# Tuning a nanobody against a DUF2922 protein

A phenylalanine sits in a loop of our target, a DUF2922 domain-containing protein from Bacillaceae. The starting nanobody gathers framework and CDR3 side chains around it, while the CDR3 backbone pairs with a target strand. Every structure and every change in binding described here is computed, with nothing measured in the lab.

Target sequence: MENVLELYFLTEEGKTAKLSIDNPKMPVDQEAVRQAMDIIIESKVFLTKSGFYVSKEEAQLVETAKTEYSFM

Starting nanobody: QVQLVESGGGLVQPGGSLRLSCAASGFSDGAFSSASRGWFRQAPGQGLEAVAAIDADGSSTYYADSVKGRFTISRDNSKNTLYLQMNSLRAEDTAVYYCAAQLLDEDDGDVSSIYWGQGTLVTVSS

Backbone model:
């Protein structure tokens, strides 16, 4: 089972930007995610080609399962 | 596999100093040195706090108001290492310190990934 936490922000130029976190701590705590996104916006530490992150749009947990069928 | 490994934490008395290191491995050549990089911390019973950051070319730095004048972020790109020099430590600096790096996607600069380590504990106590 592979997990990716995808954070979506609006940027200064009005574009949607995605910030991905591989293998996030499980289970995902929604309040912790909200606080982390607020810190990212407030600190202006991270930049995209469309400028700084200015607001939160959503967060998604993407879970991927793979089943292998072997043909020997 | 990309890894960030923090080190340099420990027990120190108030007024003391520590230097944290963040060693990066598994990144493509030049990727870590071209990333926005920073230090975050989480104290017992509190949320995550951004402490210090440096952009890819080192021209812009960020420091939280609580650490300005006491902490210095720096890097050694030849060693893929990020540093945090912590001076004049106080009890309220006690926390787990995390190194983080943001890598922009080569094809879409509005897509990026953040990598972070497991953290290193700093305890400031008499």
């Amino acid at each position: 089972m592979e997990n990716v936490l995808e954070l979506y922000f609006l940027t200064e130029e009005g574009k949607t930007a995605k910030l991905s976190i591989d293998n996030p701590k499980m289970p995902v705590d929604q309040e912790a995610v909200r606080q982390a996104m607020d810190i990212i916006i407030e600190s202006k530490v991270f930049l995209t080609k469309s400028g700084f992150y200015v607001s939160k749009e959503e967060a998604q947990l993407v879970e991927t399962a793979k089943t292998e069928y072997s043909f020997m | 596999q990309v890894q960030l490994v923090e080190s340099g934490g420990g027990l120190v008395q108030p007024g003391g100093s520590l230097r944290l290191s963040c060693a990066a491995s598994g990144f493509s050549d030049g990727a870590f040195s071209s990333a926005s990089r920073g230090w975050f911390r989480q104290a017992p019973g509190q949320g995550l706090e951004a402490v210090a950051a440096i952009d890819a070319d080192g021209s812009s730095t960020y420091y939280a108001d609580s650490v300005k004048g006491r902490f210095t972020i720096s890097r050694d790109n030849s060693k893929n290492t990020l540093y945090l020099q912590m001076n004049s430590l106080r009890a309220e600096d006690t926390a787990v310190y995390y190194c983080a790096a943001q890598l922009l996607d080569e094809d879409d600069g509005d897509v990026s990934s953040i990598y972070w380590g497991q953290g290193t504990l700093v305890t400031v106590s008499s």

Numbering runs sequentially along each chain, not by an antibody scheme. Each mutant is built on and compared with the parent, meaning the best design so far.

## 1. Q102R

The CDR3 edit Q102R lowers predicted affinity. The parent's Gln102 rests against target Phe46 and hydrogen-bonds to target Tyr53 and the Leu47 backbone. Arginine is longer and charged, so it may not fit that arrangement, though no reliable pose is available to check.

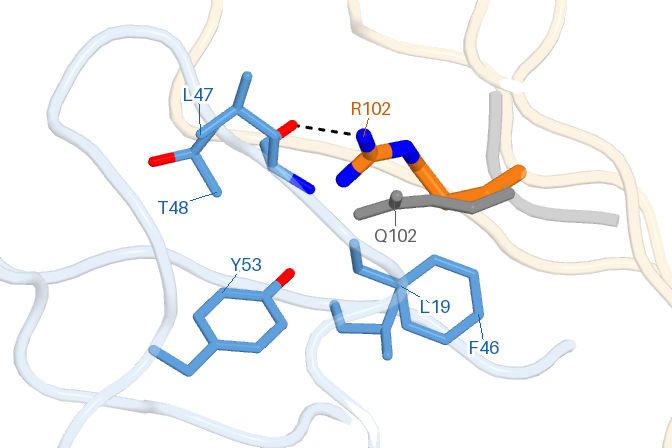
Q102R, with the old side chain in gray, the new in orange, and target Leu19, Phe46, Leu47, Thr48 and Tyr53 in blue. The close-ups each come from a single predicted structure, whose polar contacts are dashed; only those that persist from model to model count as bonds in the text.

## 2. L104N

With L104N, also in CDR3, the modelled interaction gets weaker. The binder's Leu104 only grazes target Leu47, and the mutant cannot be placed with confidence, so the contacts leave this loss unexplained.

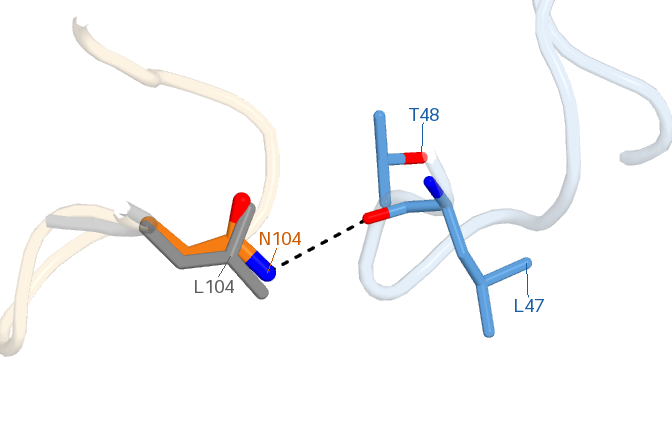
L104N beside target Leu47 and Thr48.

## 3. Q102V

Q102V is expected to reduce affinity. The mutant's geometry is uncertain, but valine's short, nonpolar side chain cannot reproduce glutamine's hydrogen bonds to target Leu47 and Tyr53, a plausible cost.

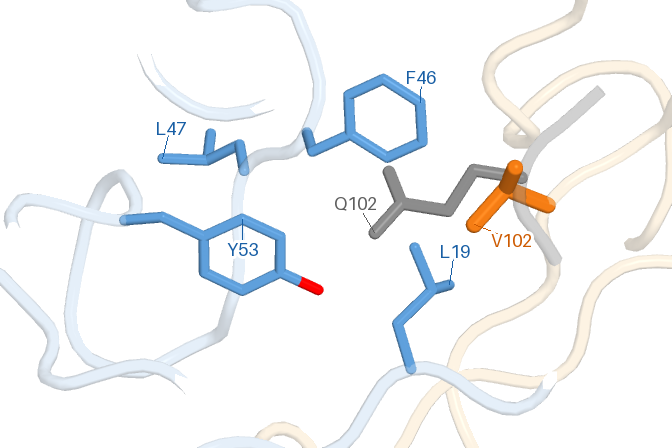
Q102V with target Leu19, Phe46, Leu47 and Tyr53.

## 4. G109H

Predicted affinity is lower for G109H. In the parent's CDR3, Gly109 forms a backbone-to-backbone hydrogen bond with target Lys49. The mutant has no dependable pose, but glycine may permit a loop shape that is difficult for residues with side chains.

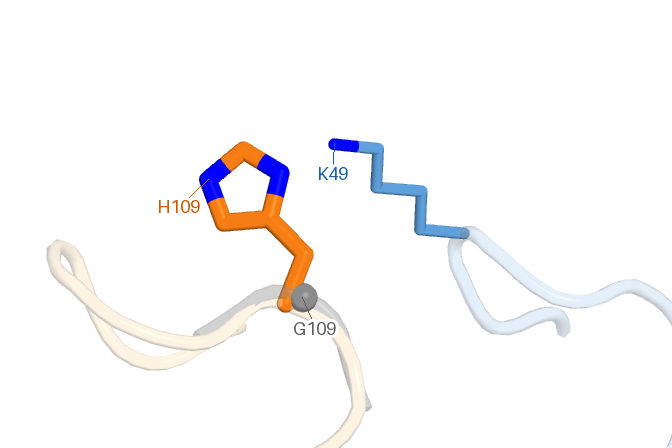
G109H next to target Lys49.

## 5. A53S+S112R

A53S+S112R makes the modelled interaction far weaker. The parent's Ala53, in CDR2, contacts target Val45. Its Ser112, in CDR3, pairs with the backbone of target Lys18 and Ser20 and hydrogen-bonds to Tyr53. Arginine could crowd that spot, but the structure is uncertain and neither edit can be blamed alone.

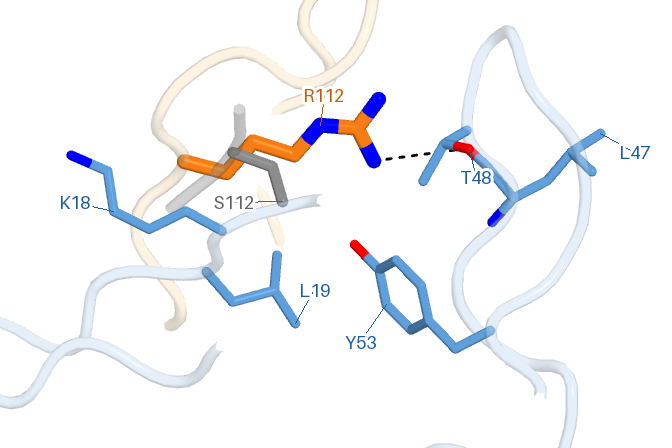
The S112R edit among target Lys18, Leu19, Leu47, Thr48 and Tyr53.

## 6. L104M

L104M leaves predicted affinity about the same, so the parent stays. Methionine brushes target Leu47 and Thr48, much as leucine brushes Leu47. Given the asparagine result, hydrophobic character may matter more here than exact shape.

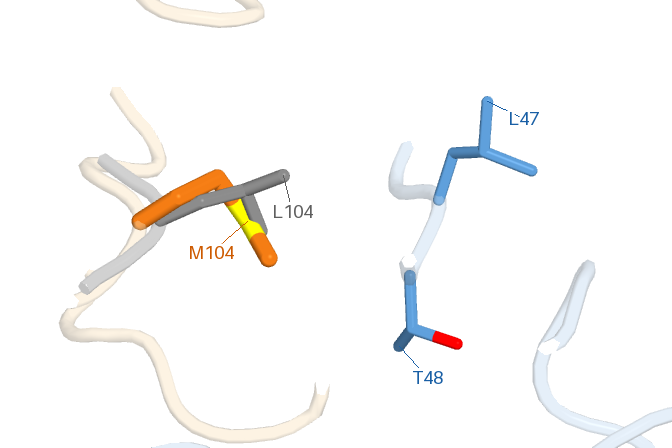
L104M alongside target Leu47 and Thr48.

## 7. Y62Q

The modelled interaction hardly changes with Y62Q in CDR2, and the edit is not kept. Tyrosine lies against target Ser43 and Val45, whereas glutamine only skims Ser43 and Lys44. The aromatic ring appears dispensable.

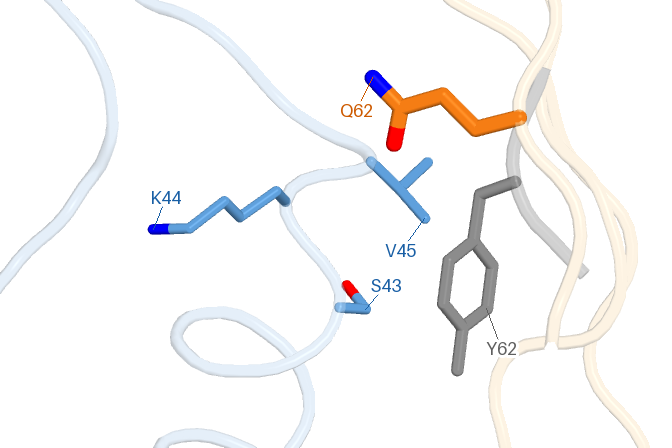
Y62Q near target Ser43, Lys44 and Val45.

## 8. S113K

S113K, in CDR3, is expected to enhance affinity. Serine makes only marginal contact with target Leu19 and Ser20. The longer, positively charged lysine reaches target Asp22, lying against it and forming a salt bridge, which probably explains the gain. This mutant becomes the parent.

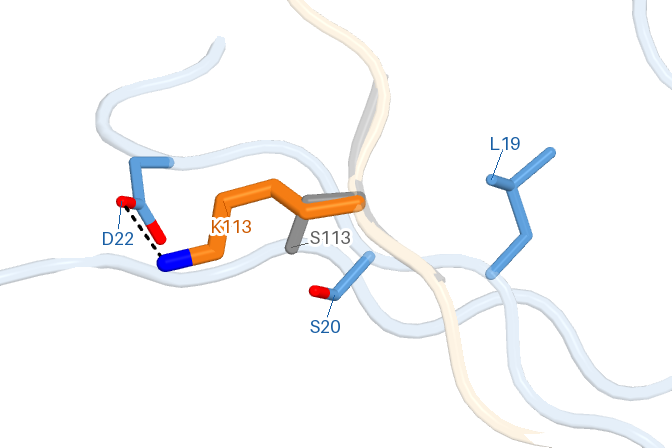
S113K with target Leu19, Ser20 and Asp22.

## 9. I114L

Predicted affinity is higher with I114L, which joins S113K in the parent. Either residue at this CDR3 position nestles against target Leu19, Ile21 and Phe46 and pairs with the Ser20 backbone. The contacts therefore offer no explanation, although leucine's different branching may suit this hydrophobic patch better.

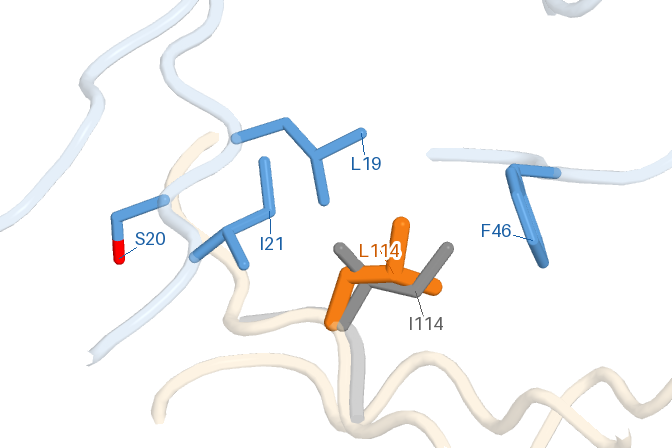
I114L amid target Leu19, Ser20, Ile21 and Phe46.

## 10. Q102Y

Q102Y weakens the modelled interaction. Tyrosine keeps glutamine's contacts and adds packing against target Leu19. Elsewhere, binder Leu104 gains contact with target Thr48, and binder Ser112 gains a hydrogen bond to the target's Lys18 backbone.

However, binder Asp110 loses its hydrogen bond to target Thr48, and binder Ser36 and Lys113 stop packing against target Phe46 and Asp22, respectively. The bulky ring seems to fit only at the expense of other parts of the interface.

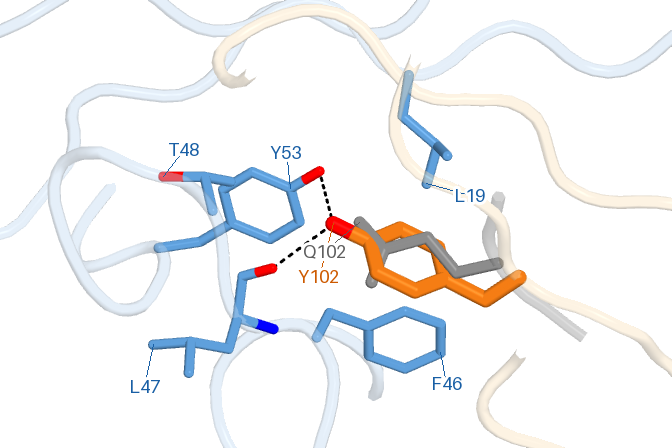
Q102Y with target Leu19, Phe46, Leu47, Thr48 and Tyr53.

## 11. V111T

For V111T in CDR3, predicted affinity is lower. Both valine and threonine make only glancing contact with target Lys18, but binder Gln102 loses its hydrogen bond to the target's Leu47 backbone. The cost may be indirect, through a small shift in CDR3.

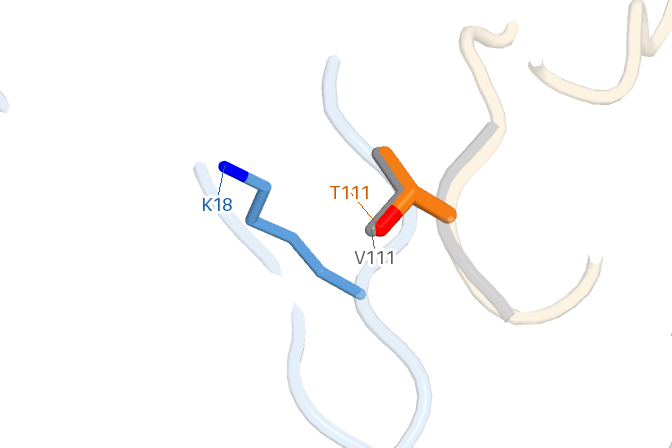
V111T beside target Lys18.

## 12. G109N

G109N is expected to reduce affinity. Asparagine leans on target Lys49, and binder Val111 settles against target Lys18, but the backbone hydrogen bond to Lys49 disappears. Together with the histidine result, this suggests that the backbone geometry glycine allows is worth more than extra packing.

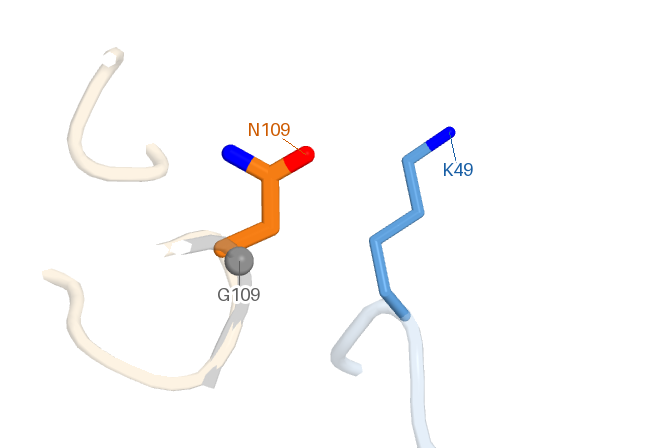
G109N alongside target Lys49.

## 13. R37L+Y62L

The modelled interaction gets stronger with R37L+Y62L, and both edits are carried forward. Position 37, in CDR1, has no persistent target contact before or after. At position 62, tyrosine's packing against target Ser43 gives way to light contact with Ser43, Lys44 and Val45.

Meanwhile, the binder's framework Phe40 gains contact with target Val45, and its Ser36 loses contact with target Phe46. The leucines may help this face settle against the target's hydrophobic loop residues, but neither is tested alone, so the credit belongs to the pair.

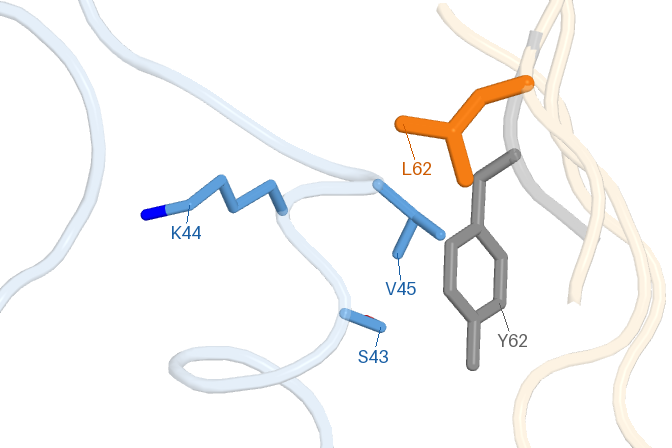
The Y62L edit near target Ser43, Lys44 and Val45.

## 14. S112E

Predicted affinity is far lower with S112E. Glutamate retains the backbone pairing with target Lys18 and Ser20 and contacts Leu19, but gives up the hydrogen bond to Tyr53. Binder Gly109 and Asp110 also lose their backbone bonds to target Lys49 and Lys18, respectively, and Asp110 comes away from target Ala17. There may be room here only for a small side chain, which would also fit the mutant containing S112R.

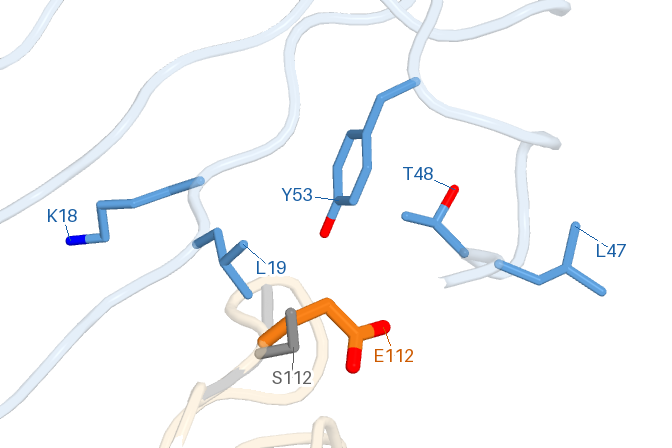
S112E among target Lys18, Leu19, Leu47, Thr48 and Tyr53.

## 15. D110N

D110N, in CDR3, has little effect on predicted affinity, and the parent keeps aspartate. The similarly shaped asparagine preserves the packing against target Ala17 and the hydrogen bonds to Lys18 and Ser50, losing the bond to Thr48. Neither that bond nor the negative charge appears essential.

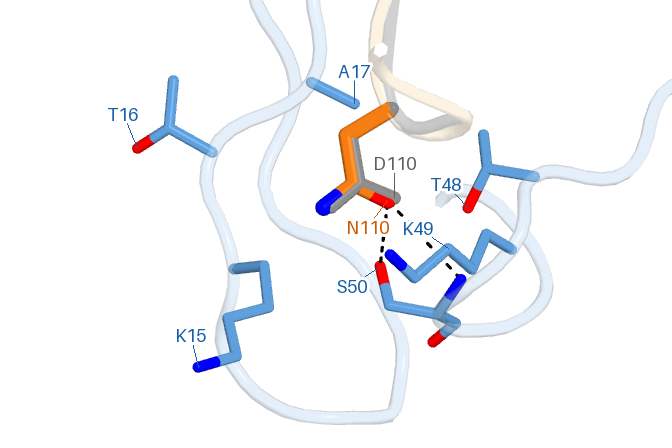
D110N with target Lys15, Thr16, Ala17, Thr48, Lys49 and Ser50.

## 16. G109S+D110G

With G109S+D110G, the modelled interaction gets much weaker. Ser109 touches target Lys49 but lacks glycine's backbone bond to it. Gly110 still pairs with target Lys18, yet loses the Ala17 contact and the hydrogen bonds to Thr48 and Ser50. Both edits probably loosen the hold on the target loop, though their shares cannot be separated.

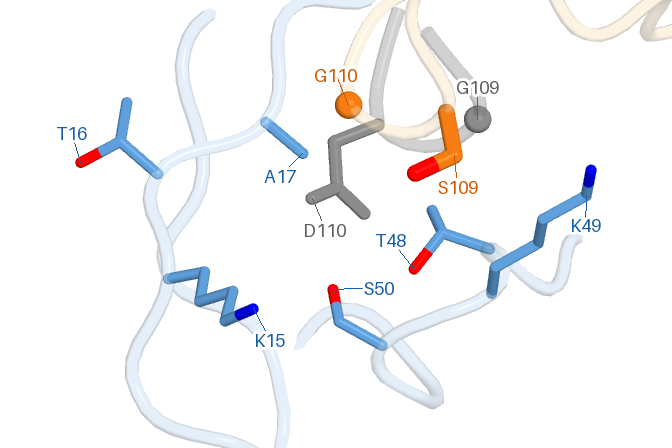
G109S+D110G near target Lys15, Thr16, Ala17, Thr48, Lys49 and Ser50.

## What this target wants

The best design is mutant 13, which carries R37L+Y62L+S113K+I114L. Its predicted affinity is far higher than that of the start, and its interface is modelled with confidence.

Final nanobody: QVQLVESGGGLVQPGGSLRLSCAASGFSDGAFSSASLGWFRQAPGQGLEAVAAIDADGSSTLYADSVKGRFTISRDNSKNTLYLQMNSLRAEDTAVYYCAAQLLDEDDGDVSKLYWGQGTLVTVSS

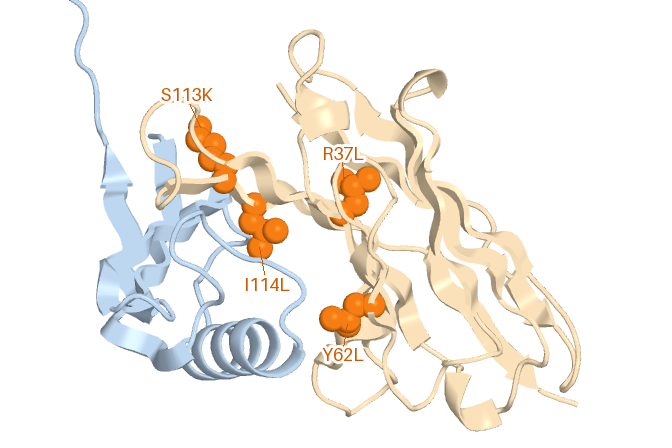
The final complex, with the target in pale blue, the binder in pale orange and the side chains that differ from the start as orange spheres.

The predictions favor a CDR3 that pairs with the target strand at Lys18 and Ser20 while holding the loop from Phe46 to Tyr53. On the binder, that calls for glutamine at 102, glycine at 109, a compact hydrogen-bonding aspartate or asparagine at 110, and a small serine at 112. Lysine at 113 complements target Asp22, and leucine at 114 suits the patch formed by target Leu19, Ile21 and Phe46.

Around this core, binder Phe40 and Ala53 cover target Val45. The models prefer hydrophobic residues at binder positions 104 and 111, and leucines at 37 and 62 taken together. They disfavor long, charged side chains at 112, added side chains at 109, and edits that gain local packing by disturbing the surrounding hydrogen bonds.